# Mutating a helical minibinder against a DUF4314 protein

The target was a DUF4314 domain-containing protein from Bacillota, and the starting design was a 67-residue minibinder. Nothing was measured in the lab: all structures and outcomes here are computed predictions.

Target sequence: MNGFPSQKEVKKIKEQYPKGTRIELISMNDPYSSIEPGTKGTVENIDDIGTLHMKWDNGRTLGVVPGEDSFKVISKPPEESMKQEQSMGGMSM

Starting binder sequence: SKVTKQQVLDFASMFIRMVIKPYIEFLLKKALNGGDDDEEDEEEEKFFKKQLKKYMKRLKKLLKKLQ

The binder lay against the target with two helices. On helix 1, Asp10 formed a salt bridge with target Arg60, and Arg17 paired with target Glu68 and Asp69. Binder Gln6, Gln7 and Ser13 added hydrogen bonds, while Met14 and Met18 rested on the target's surface.

On helix 2, Phe47, Phe48 and Gln51 gathered around a hydrophobic patch formed by target Phe4 and Ile49. Further along, binder Lys54 and Tyr55 reached target Asp48 and Asp47, respectively. This design was the first template, the running best from which mutants were made.

## 1. K29R

With K29R included, the binder was predicted to track the template closely. Lys29, on helix 1, only grazed target Asn2, and arginine kept the positive charge without finding a lasting partner. The mutation was not kept.

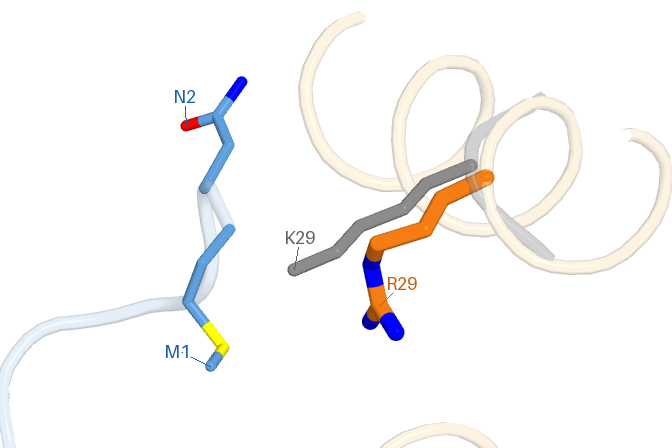
K29R near target Met1 and Asn2, with the old side chain in gray, the new one in orange and target residues in blue. Each close-up shows one of several predicted models, with close polar atoms joined by dashes; the text counts only contacts that most of the models share.

## 2. Q7R and R17L

For the Q7R and R17L mutant, predicted binding deteriorated sharply. In the template, binder Gln7 hydrogen-bonded to the backbone of target Gly59, and Arg17 bridged target Glu68 and Asp69. The mutant could not be placed reliably on the target. Leucine cannot form salt bridges, which is a plausible cause, but either helix 1 mutation could have contributed.

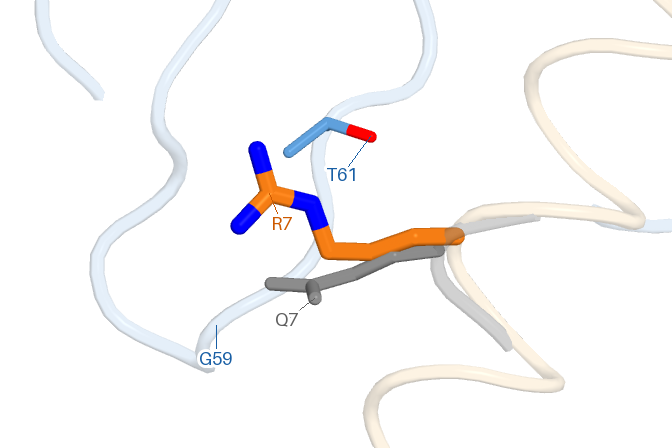
Q7R near target Gly59 and Thr61, with the mutant laid onto the template's pose.

## 3. F48K

F48K seemed to leave predicted affinity where it was. Phe48, on helix 2, leaned against target Phe4, and so did lysine. Its long hydrocarbon stem may have stood in for the ring. The template stayed the same.

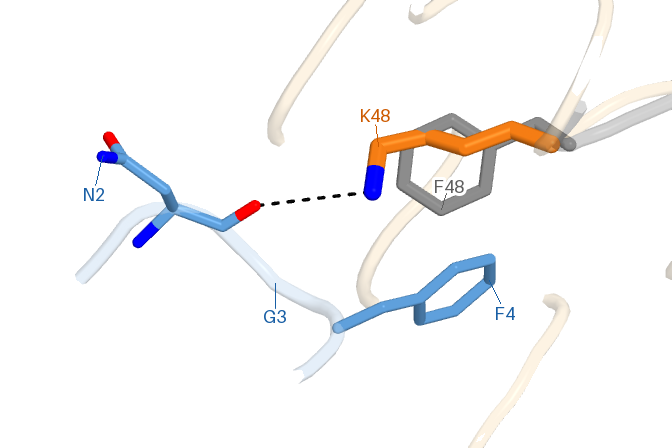
F48K beside target Asn2, Gly3 and Phe4.

## 4. F48L

With F48L in place, the binder was expected to perform much like the template. Leucine also preserved the contact with target Phe4, again suggesting that an aromatic ring was optional here. Elsewhere, binder Arg17 picked up target Val65 and binder Gln51 let go of target Phe4. Phe48 was retained.

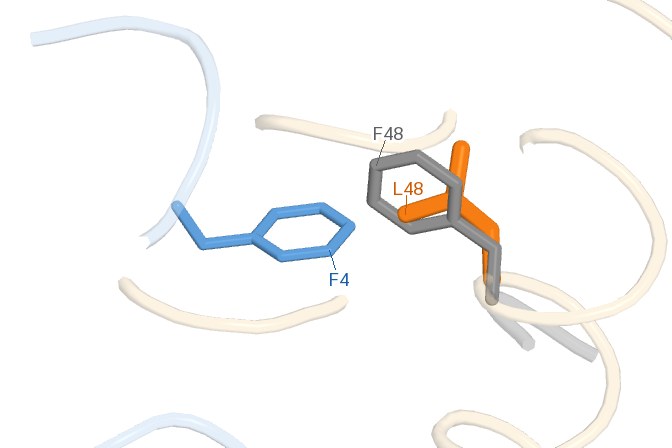
F48L beside target Phe4.

## 5. Y55T

For the Y55T mutant, modelled binding weakened. Tyr55, on helix 2, had hydrogen-bonded to target Asp47 and rested against target Ile49, whereas the mutant had no dependable binding arrangement. Threonine also carries a hydroxyl, but it was probably too short to do either job.

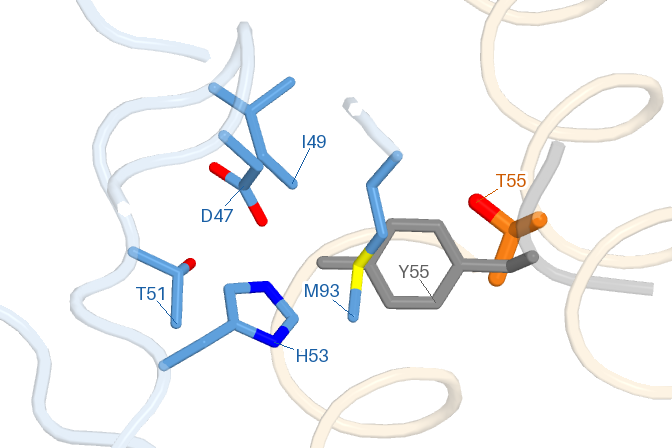
Y55T with target Asp47, Ile49, Thr51 and His53.

## 6. Q51I

Computed affinity appeared unmoved by Q51I. On helix 2, glutamine and isoleucine both touched target Phe4 and Ile49. A greasier side chain on this hydrophobic patch brought no evident benefit, so Gln51 stayed.

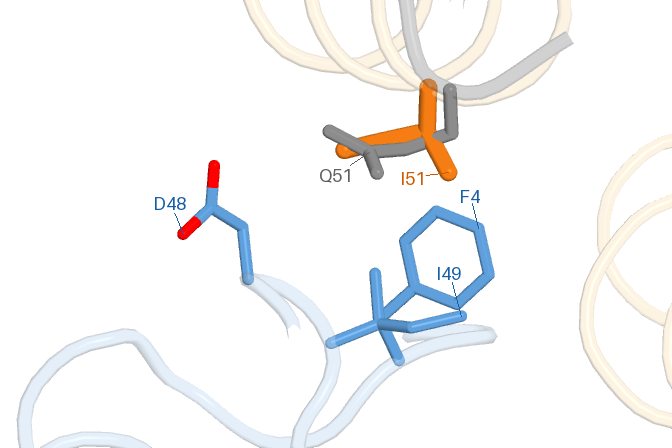
Q51I with target Phe4, Asp48 and Ile49.

## 7. L9R

Carrying L9R, the binder was predicted to keep pace with the template. Neither leucine nor arginine held a stable target contact from this helix 1 position, which may explain why the added charge mattered so little. The template was unchanged.

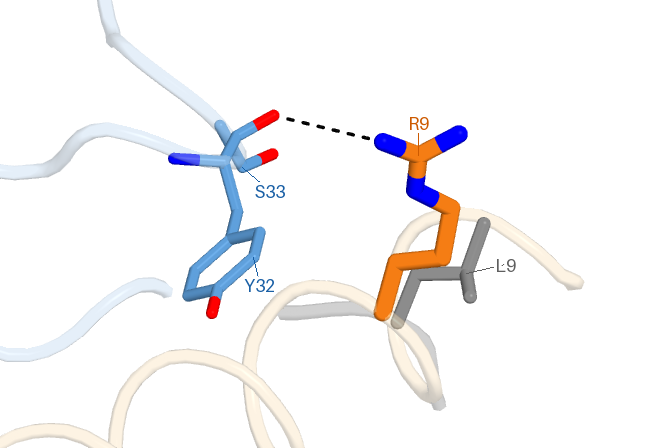
L9R near target Tyr32 and Ser33.

## 8. R17Y and F47A

For the R17Y and F47A mutant, predicted binding fell steeply, and no trustworthy pose emerged. Tyrosine lacks the charge that paired binder Arg17 with target Glu68 and Asp69. Alanine lacks the ring that binder Phe47 laid on target Phe4 and Ile49. With both helices altered at once, the loss could not be assigned to either.

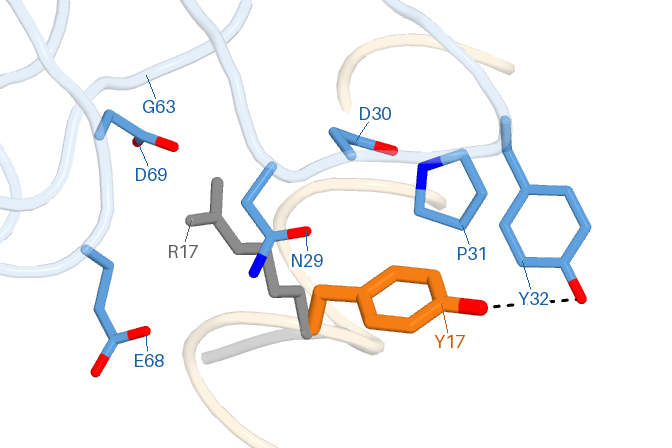
R17Y among target residues including Asp30, Tyr32, Glu68 and Asp69.

## 9. S13W and V19I

Together, S13W and V19I appeared to leave predicted affinity much higher. Binder Ser13 had offered a hydrogen bond to target Asp30. Tryptophan also made one, and spread its broad ring against target Asp30, Tyr32 and Leu62. Binder Gln6 and Asp10 gained hydrogen bonds to that same Tyr32.

Further along helix 1, Val19 had only brushed target Ile49, and the slightly longer isoleucine settled against it. Binder Met14 lost contact with target His53, as did binder Gln51 with target Phe4. Fuller packing likely drove the gain, though neither mutation was tried alone. Both entered the new template.

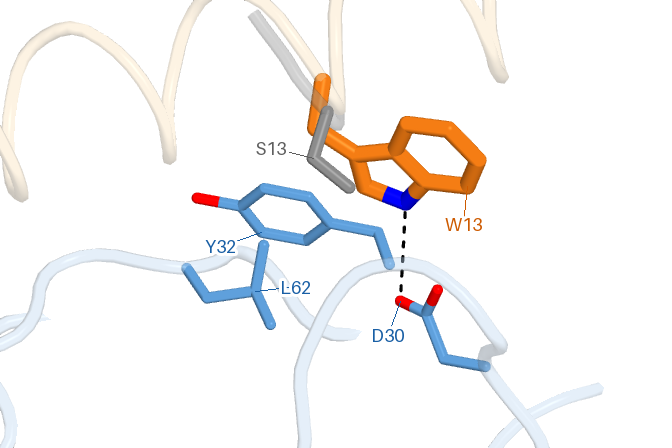
S13W with target Asp30, Tyr32 and Leu62.

## 10. L9A

With L9A added, the binder was expected to match the new template. Leucine and alanine both just skimmed target Tyr32, suggesting that bulk at binder position 9 contributed little. Binder Tyr55 gained packing against target Asp47, but the mutation was not adopted.

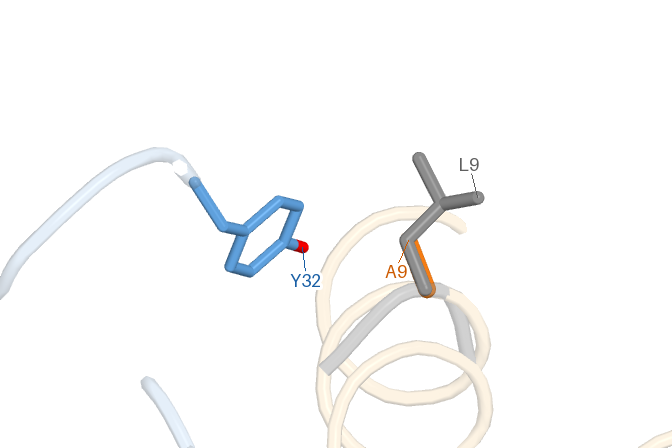
L9A near target Tyr32.

## 11. F48D

For the F48D mutant, computed binding dropped dramatically. Aspartate at binder position 48 lost touch with target Phe4, and binder Ile19 came away from target Ile49. Lysine and leucine had been tolerated here, albeit on the earlier template. Aspartate probably offered too little hydrocarbon to cover the target's ring, while bringing a negative charge close to it.

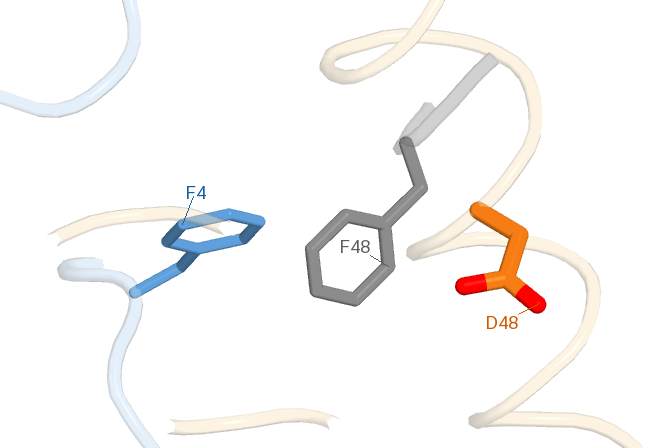
F48D near target Phe4.

## 12. I19L

I19L seemed to make little difference to modelled affinity. On helix 1, leucine kept isoleucine's contact with target Ile49 and also reached target Phe4, while binder Tyr55 nestled against target Asp47. These extra contacts did not translate into a gain, and Ile19 remained.

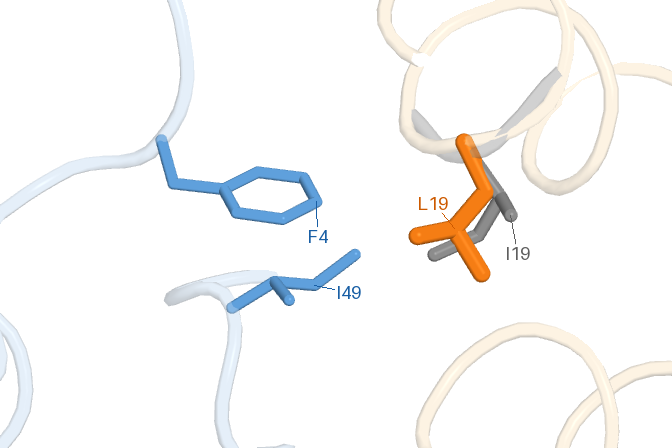
I19L with target Phe4 and Ile49.

## 13. M18L and F47L

With M18L and F47L included, the binder was predicted to underperform the template. Binder Leu18 kept methionine's contact with target Val65 and added target Thr51. Binder Leu47 still touched target Phe4, but both it and binder Ile19 lost target Ile49. Meanwhile, binder Met14 regained target His53 and binder Gln51 regained target Phe4. Thinner coverage of Ile49 may have outweighed these additions, although neither mutation was isolated.

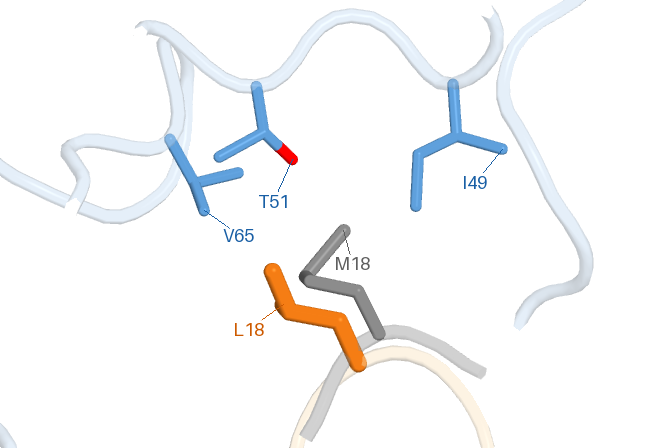
M18L with target Ile49, Thr51 and Val65.

## 14. L9M and M14Y

For the L9M and M14Y mutant, predicted binding worsened severely. Binder position 9 stayed at the fringe of target Tyr32. Binder Met14 had lain on target Leu62 and Gly63, but tyrosine instead met target Ile49, Thr51 and His53 and hydrogen-bonded to target Asp47.

Binder Tyr55 lost its own bond to Asp47, and binder Gln7 lost target Gly59 and Thr61, although binder Arg17 gained target Asp30. The bulky ring may have disturbed established interactions, but a role for L9M could not be excluded.

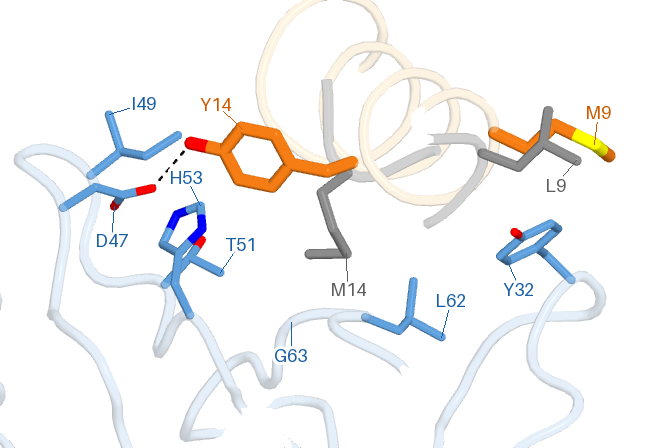
M14Y and L9M with target residues including Tyr32, Asp47, Ile49, His53 and Leu62.

## 15. M18R

M18R appeared to raise predicted affinity. Met18, on helix 1, had simply rested on target Val65. Arginine preserved that contact and added hydrogen bonds to target Thr51 and the backbone of target Ile49. Its long stem probably took over methionine's packing, while its tip supplied hydrogen-bond donors that methionine's side chain lacks. M18R joined the template.

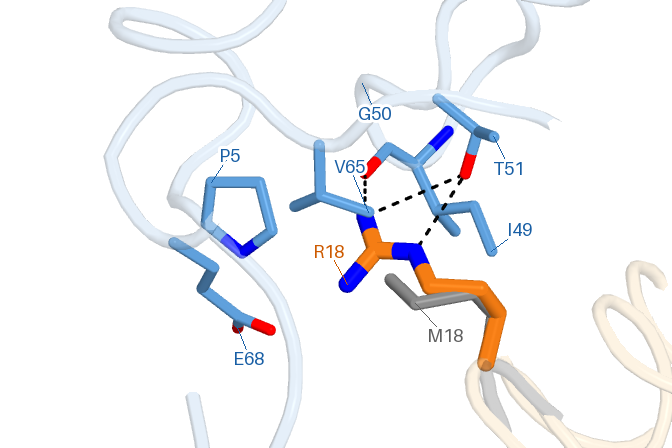
M18R among target residues including Ile49, Thr51, Val65 and Glu68.

## 16. L9Y and K29T

Bearing L9Y and K29T, the binder was predicted to stay level with the template. Binder Tyr9 made only glancing contact with target Tyr32, as leucine had, and neither lysine nor threonine at position 29 engaged the target steadily. Binder Ile19 slipped off target Ile49 at no clear cost. Neither mutation was kept.

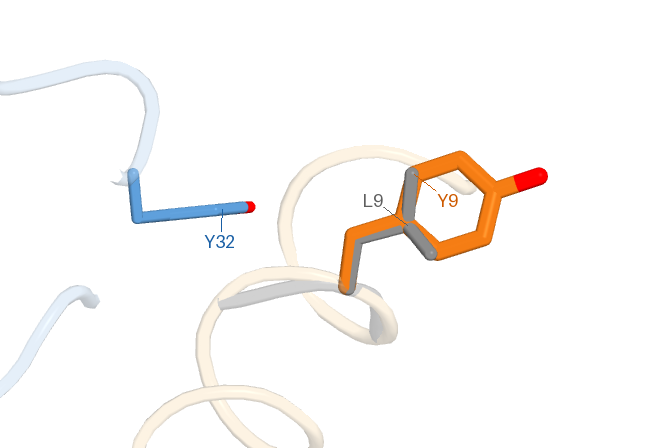
L9Y near target Tyr32.

## What this target wants from a binder

The best design carried S13W, V19I and M18R, and was predicted to bind far better than the start, with a confidently modelled interface.

Final binder sequence: SKVTKQQVLDFAWMFIRRIIKPYIEFLLKKALNGGDDDEEDEEEEKFFKKQLKKYMKRLKKLLKKLQ

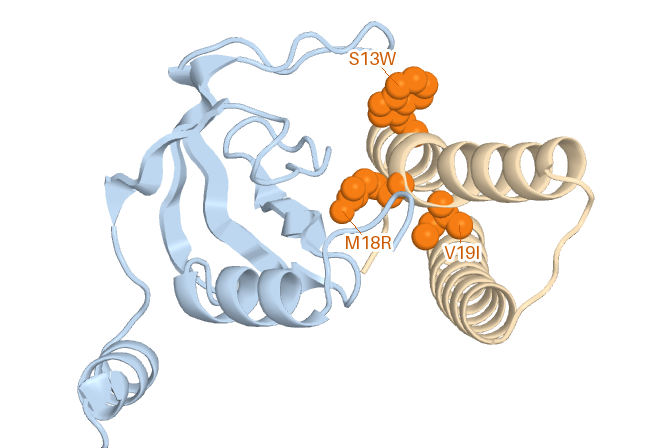
The final complex, with the target in pale blue, the binder in pale orange, and the S13W, V19I and M18R side chains as orange spheres.

On helix 1, the predictions favored side chains that both pack and hydrogen-bond. Arg18 did so at target Ile49, Thr51 and Val65. Trp13, introduced alongside Ile19, bonded to target Asp30 and in the final model also covered target Pro31 and Tyr32. Around them, the best design kept complementary charges, with Asp10 facing target Arg60 and Arg17 facing target Glu68 and Asp69, although Asp10 was never varied.

The predictions also favored nonpolar cover for target Phe4 and Ile49. The binder supplied it with isoleucine or leucine at 19, phenylalanine at 47, and a side chain with enough hydrocarbon at 48. Position 55 preferred tyrosine, which could reach target Asp47, while positions 9, 29 and 51 accepted substitutions without benefit.

The clearest things to avoid, by these predictions, were aspartate at binder position 48 and threonine at 55. Replacing Arg17, shrinking Phe47 and putting tyrosine at 14 also looked risky, though each was seen only alongside a second mutation.